Target, a DUF1801 domain-containing protein from Micrococcales: MSGTTGPGDHAADDAGSAASWRDRRREAAAAHAEALAARQRAEAARARALIEEFLDGVRAGGPAPVPLHVRSYDGRARYRTPLQGWYLRRDETVGIDTDGAFYVLTAPGSLAARFRGVQPTPQDPPLVIGAGGKDGESIDLADALRRVLTGEV

Starting nanobody: EVQLVESGGGLVQPGGSLTLSCAASGFTFSRNPMAWYRQAPGKKRELVAGIGILGGTKYMDSVKGRFTISRDNAKNSVYLQMNSLRAEDTAVYYCATDSRENSGLSGLGELDLWGQGTLVTVSS

Predicted structure:
Amino acid sequence: MSGTTGPGDHAADDAGSAASWRDRRREAAAAHAEALAARQRAEAARARALIEEFLDGVRAGGPAPVPLHVRSYDGRARYRTPLQGWYLRRDETVGIDTDGAFYVLTAPGSLAARFRGVQPTPQDPPLVIGAGGKDGESIDLADALRRVLTGEV
Amino acid sequence: EVQLVESGGGLVQPGGSLTLSCAASGFTFSRNPMAWYRQAPGKKRELVAGIGILGGTKYMDSVKGRFTISRDNAKNSVYLQMNSLRAEDTAVYYCATDSRENSGLSGLGELDLWGQGTLVTVSS
Repeated sequence: MSGTTGPGDHAADDAGSAASWRDRRREAAAAHAEALAARQRAEAARARALIEEFLDGVRAGGPAPVPLHVRSYDGRARYRTPLQGWYLRRDETVGIDTDGAFYVLTAPGSLAARFRGVQPTPQDPPLVIGAGGKDGESIDLADALRRVLTGEV
Repeated sequence: EVQLVESGGGLVQPGGSLTLSCAASGFTFSRNPMAWYRQAPGKKRELVAGIGILGGTKYMDSVKGRFTISRDNAKNSVYLQMNSLRAEDTAVYYCATDSRENSGLSGLGELDLWGQGTLVTVSS
């Protein structure tokens, strides 16, 4: 009667288990990053839908677009841009152009900006516009758009 | 508690008119889009009309010019005025919204709050 219990499978199980454990951790981290990115895309898509609703409103009879300028961070300078659109805050630090692209309208002060102007890059629109380091309260994108559309400033 | 309560359904002759109402409670009505969906027997639920928080509207093609969606934020209510009704408009009509505040009317939002429905029958 042979009842030898072999001791030896732990080392092979440990090596396979460690590699499998690292693979599962990598997969979990990638899945988490992908879920975060998907949520960010969904939020930007919701913001773009509000902007599309706004554009339909201004085209039907809302306020005309104005030239958009970029302010230096200290507020002492304004730089021209090729953009037309609407400011979304009274301090003129954010706006949307006539195609609905969202912009942060502040930049470091520079001599080149003074002479050549600034060509801002559009950003994903947020659902909530923050104060950007000031004391001011955040404002919902929808509230900012409604104020522009109805003329309530 | 969030509630959407539809009313105004009934029996009407072809060519007739009805106004559907949806009373909303338990959320900030002015910050949510509103929609009317309908479902006829054996068919999928389909969007009839939607109205955004900025007042923008959308209509399915077959109801354009006949139906009008509106909202009254002071009364927390959304309405569907249905004119020139046809037999194919017979369905249960549902009021719906996206519970997330400040969402748009795009097909990218999920509508997750629904009323119980009101039956509209168009028959001679």

The site is largely helical, spanning target residues R46 to G57 and D140 to L149, with hydrophobic side chains set among charged ones. Numbering is sequential along each chain and follows no antibody scheme. All structures and binding outcomes here are computed, with no affinity measurements behind them. Each variant is built on and compared with the template, the best design so far.

## G52I+E101N

Binder G52 in CDR2 grazes target E53, and E101 in CDR3 makes a backbone hydrogen bond to target R46. What does G52I+E101N do?

Prediction: The modelled interaction gets weaker, and no reliable pose emerges. Isoleucine may crowd CDR2, but the two effects cannot be separated.

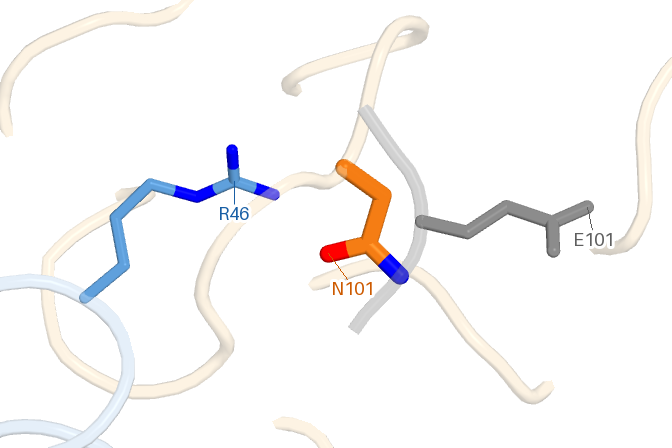
E101N near target R46, overlaid on the template's pose, with the old side chain gray, the new one orange and target residues blue. Throughout, dashed lines are the polar contacts of just the one model drawn; the description keeps to bonds found in a majority of the models.

## I53L+L54P+G104D

Binder I53 rests on target L50, while L54 contacts target E53, F54, L145 and R146. In CDR3, G104 skims target A49 and L50. How does I53L+L54P+G104D fare?

Prediction: Predicted binding is greatly reduced, leaving the pose uncertain. Proline is a plausible culprit, since it lacks the amide hydrogen that L54 may use in its backbone bond to target E53.

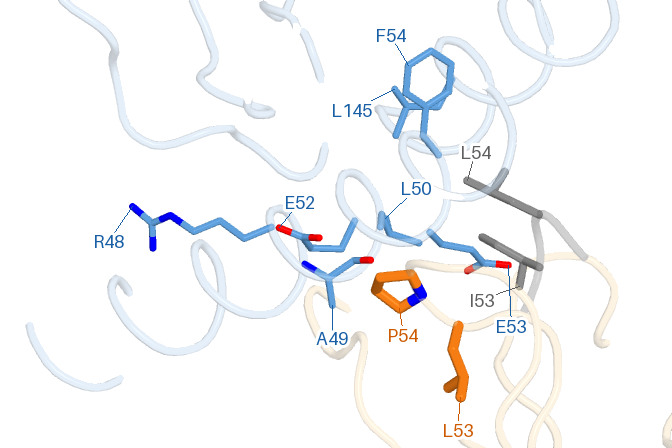
L54P and I53L overlaid on the template's pose, near target L50, E53, F54 and L145.

## I53R+L108Y

Binder I53 lies against target L50, whereas L108 in CDR3 has no steady partner. What follows from I53R+L108Y?

Prediction: The pair is computed to be strongly unfavorable, and the binder cannot be placed with confidence. A charge may suit the L50 surface poorly, though the tyrosine could also contribute.

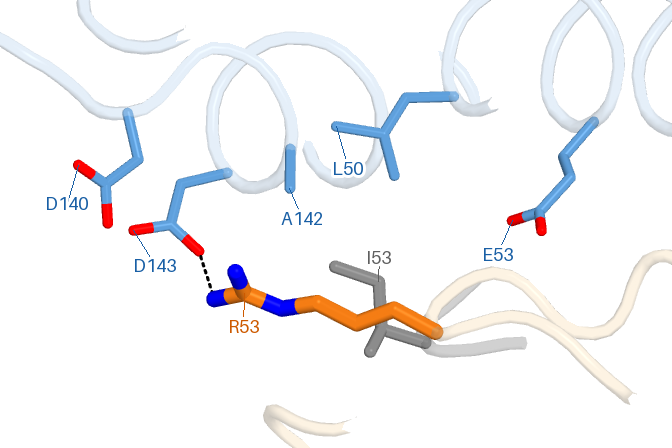
I53R with target L50, E53, D140, A142 and D143.

## S103L+G104I+L108V

In CDR3, S103 brushes target R46 and L50, G104 brushes target A49 and L50, and L108 makes no lasting contact. Does S103L+G104I+L108V make a difference?

Prediction: Predicted binding is essentially unchanged, so the template stays. Binder L103 settles against target R46, A49 and L50, I104 only grazes A49, and L54 gains target A142. Binder R31 loses its salt bridge to target D143, so gains and losses may cancel.

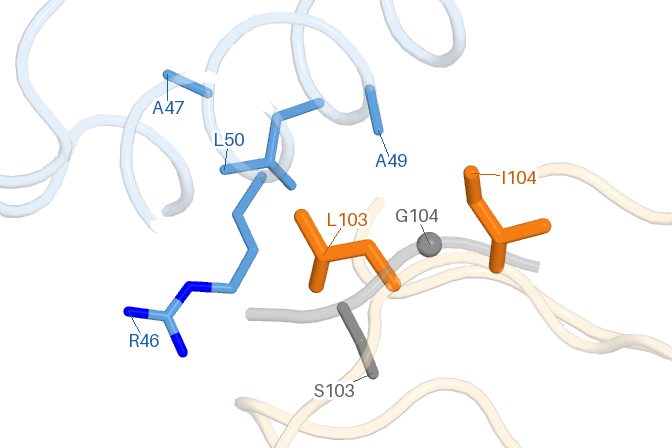
S103L and G104I near target R46, A49 and L50, with the template overlaid on the new pose.

## L54T

Binder L54 nestles among target E53, F54, L145 and R146, with a backbone hydrogen bond to E53. What does L54T do alone?

Prediction: The modelled interaction gets much weaker, with no dependable pose. Threonine is probably too short and polar to cover target F54 and L145 as leucine does.

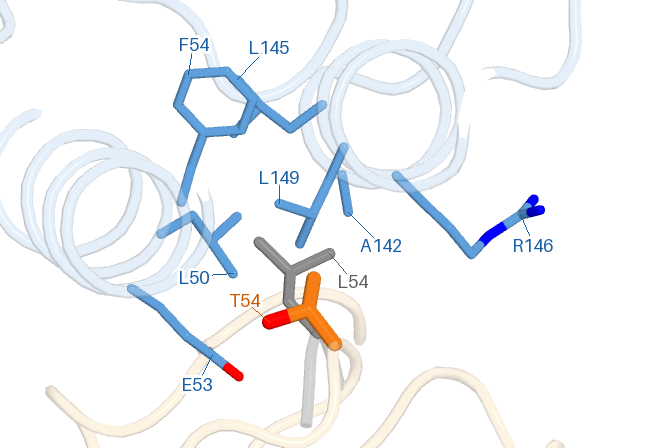
L54T overlaid on the template's pose, among target L50, E53, F54, L145 and R146.

## R31I

In CDR1, R31 forms salt bridges with target D140 and D143. How does R31I compare?

Prediction: Predicted binding is reduced. No trustworthy pose is available to explain why, though a hydrophobic side chain may be ill suited to this charged edge.

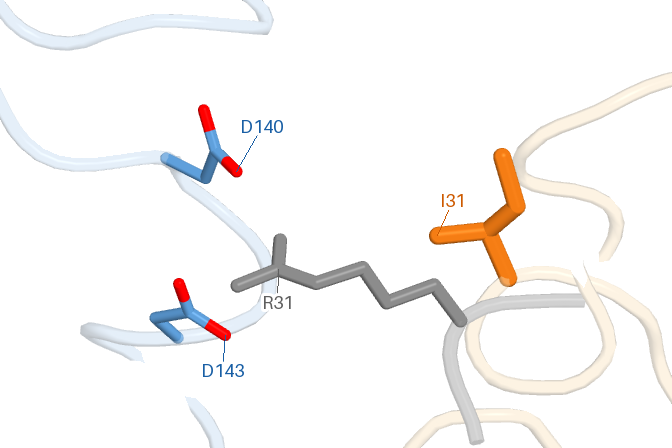
R31I with target D140 and D143.

## I53D+L54V+S106L

Binder I53 and L54 cover target L50, F54 and L145, while S106 in CDR3 lightly meets target A49. What comes of I53D+L54V+S106L?

Prediction: The combination is computed to be highly unfavorable, and its pose is unresolved. A carboxylate beside target L50 and a shorter side chain at binder position 54 could both spoil hydrophobic packing.

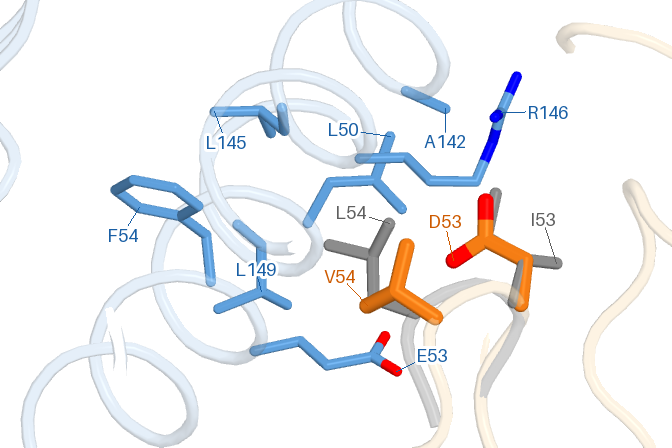
L54V and I53D overlaid on the template's pose, near target L50, E53, F54 and L145.

## N32R+P33L+S103L

In CDR1, N32 and P33 have no steady target contact, and in CDR3, S103 just reaches target R46 and L50. What is the effect of N32R+P33L+S103L?

Prediction: Predicted binding is improved, and this variant becomes the template. Binder L103 leans on target R46, while R32 and L33 find no steady partner. They might reshape CDR1, but no single substitution can take the credit.

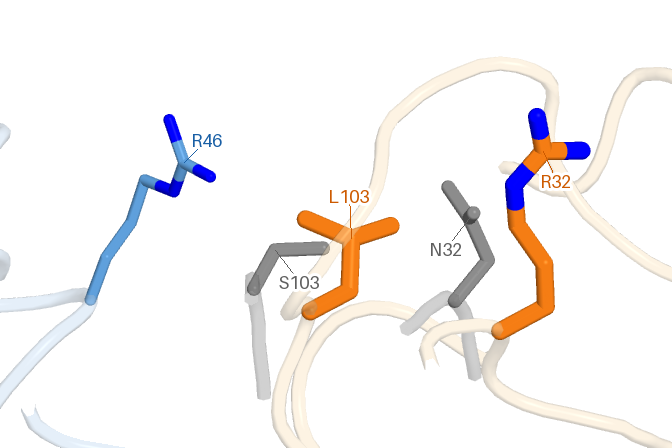
S103L and N32R with target R46.

## G56K

In CDR2, G56 makes a backbone hydrogen bond to target E53. What happens with G56K?

Prediction: The modelled interaction gets weaker. Binder K56 lies against target E53 and forms a salt bridge with target D56, but positions 54 to 56 lose their backbone bonds to E53. That loss appears to outweigh both the bridge and a new backbone bond from binder L105 to E53.

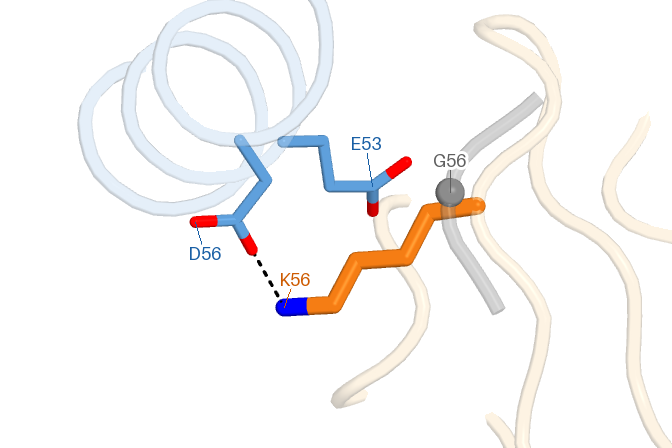
G56K with target E53 and D56.

## N102G

In CDR3, N102 sits against target A142. Does N102G matter?

Prediction: Predicted binding is about the same, and the substitution is not kept. G102 skims target A45, R46 and A49. Binder R31 loses its salt bridges, while L54 trades target R146 for L50 and A142, suggesting that the interface can compensate by rearranging.

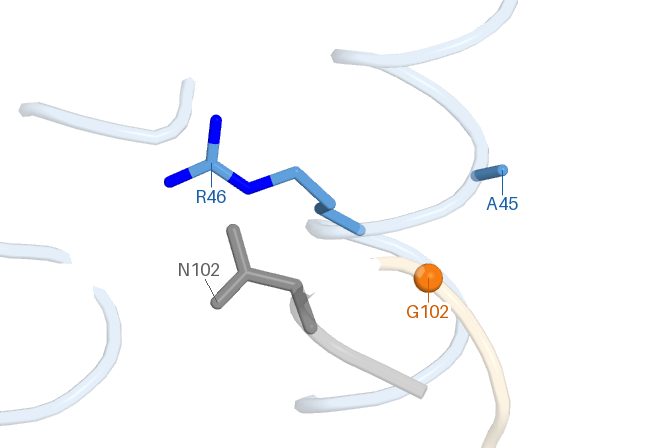
N102G near target A45 and R46, with the template overlaid on the new pose.

## R31E

The template's R31 pairs with target D140 and D143. What does the charge reversal R31E do?

Prediction: The reversal is computed to be roughly neutral, and the template retains arginine. E31 has no steady contact, while binder L54 exchanges target R146 for A142 and N102 gains target A45. The salt bridges seem dispensable, at least in this template.

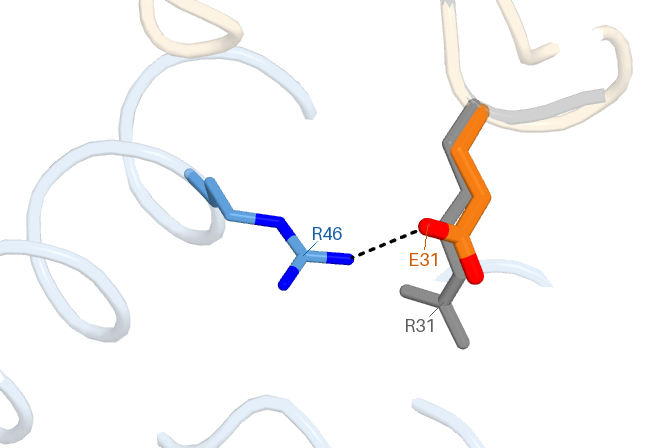
R31E and target R46, with the template overlaid on the new pose.

## L105W

In CDR3, L105 presses against target E53. How does L105W fare?

Prediction: Predicted binding is reduced. W105 only grazes target E53 and D56, although binder L54 and N102 gain packing elsewhere. The rigid indole ring probably fits this spot less well than leucine.

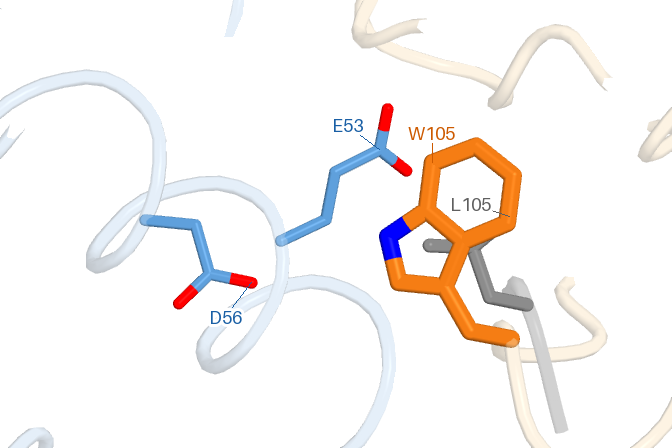
L105W with target E53 and D56.

## L103S+G107A

In CDR3, L103 rests on target R46, and G107 has no lasting contact. What follows from L103S+G107A, which restores the starting serine?

Prediction: The modelled interaction gets stronger, and both substitutions enter the template. S103 brushes target R46 and L50, A107 has no steady partner, and binder R100 comes near the like-charged R46. These contacts do not explain the gain. Alanine may stiffen the loop, but it is not tested alone.

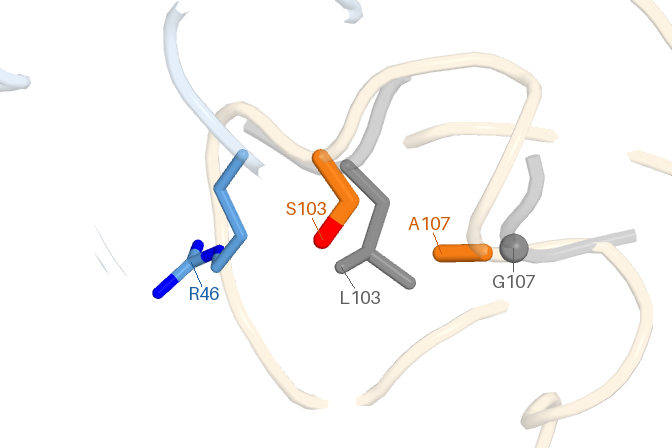
L103S and G107A with target R46.

## G55H

In CDR2, G55 hydrogen-bonds to target E53 through its backbone. What does G55H change?

Prediction: The substitution is computed to be unfavorable. H55 keeps the bond and binder L54 gains target L149, so the contacts offer no explanation. The loop may need a backbone shape that glycine adopts more easily.

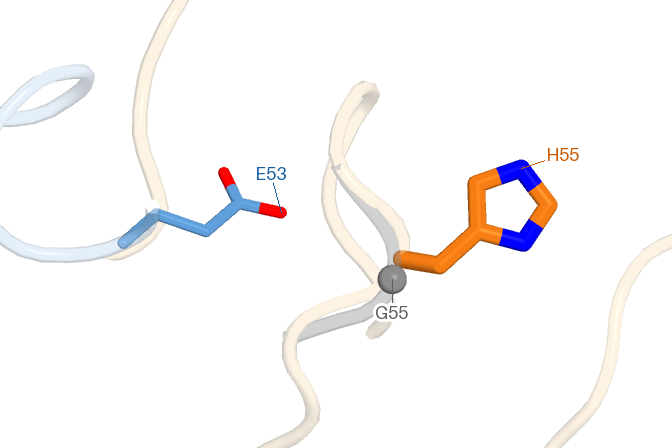
G55H with target E53.

## D98G+R100S

In CDR3, D98 has no steady target contact, while R100 lies against target R46 despite their shared positive charge. How does D98G+R100S compare?

Prediction: The modelled interaction gets weaker. Neither new residue engages the target, and binder E101 loses its backbone bond to R46. Lost packing or altered loop shape may cost more than removing the repulsion saves.

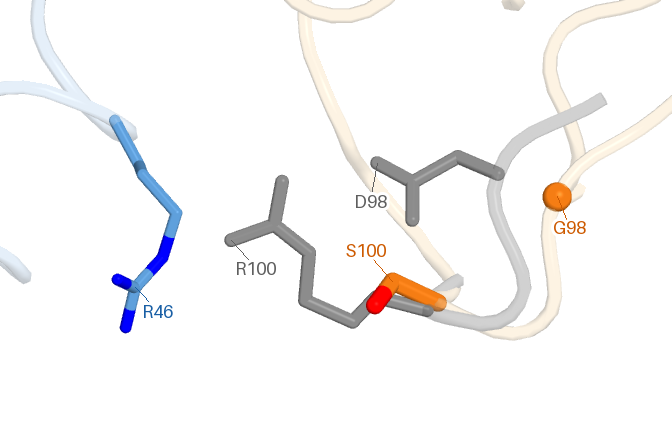
R100S and D98G with target R46.

## G56V

Binder G56 meets target E53 through a backbone hydrogen bond. What is the effect of G56V?

Prediction: Predicted binding is improved, and the variant becomes the template. V56 keeps the bond and fits against target E53, D56, G57 and L149. The pose shifts: binder I53 gains a backbone bond to E53, L54 reaches target L50, and R31 gives up its salt bridges. Unlike lysine, compact valine seems to add packing while preserving the loop's hydrogen bonds.

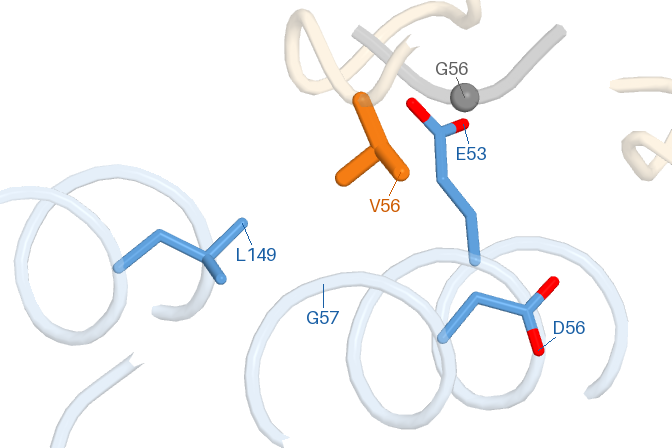
G56V with target E53, D56, G57 and L149.

## What does this target want from a binder?

The best design overall carries N32R+P33L+G56V+G107A, and its predicted binding is greatly improved over the start, with a confidently modelled interface.

Final nanobody: EVQLVESGGGLVQPGGSLTLSCAASGFTFSRRLMAWYRQAPGKKRELVAGIGILGVTKYMDSVKGRFTISRDNAKNSVYLQMNSLRAEDTAVYYCATDSRENSGLSALGELDLWGQGTLVTVSS

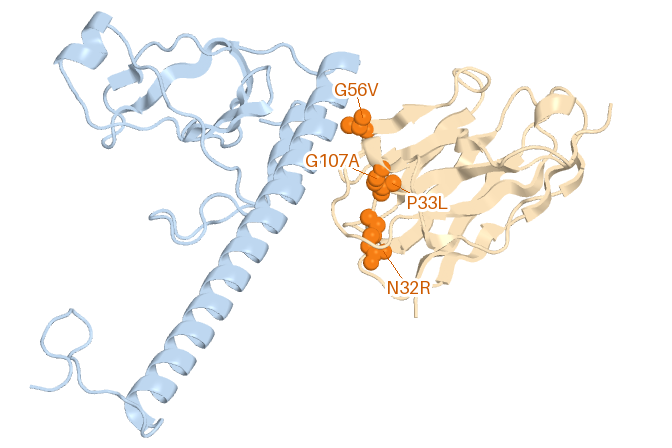
The final complex, with the target pale blue, the binder pale orange and side chains that differ from the start as orange spheres.

The predictions favor an interface centered on CDR2, with the backbone of binder positions 53 to 56 hydrogen-bonded to target E53. Hydrophobic side chains surround these bonds: binder I53 on target L50, L54 among target L50, F54, A142, L145 and L149, and V56 against target G57 and L149. Glycine is preferred to histidine at binder position 55, and binder K58 adds a salt bridge to target D56.

In CDR3, N102 lies against target R46 but appears replaceable, while leucine suits position 105 better than tryptophan. Binder R32, L33 and A107 arrive in favorable combinations without steady contacts, so their individual roles remain uncertain.

The predictions disfavor a short polar residue at binder position 54, lysine at 56 and isoleucine at 31. Charge at 53 and proline or valine at 54 also look risky, though they appear only alongside other substitutions. Keeping the backbone bonds to target E53 and the hydrophobic packing around them is expected to matter more than adding or preserving salt bridges.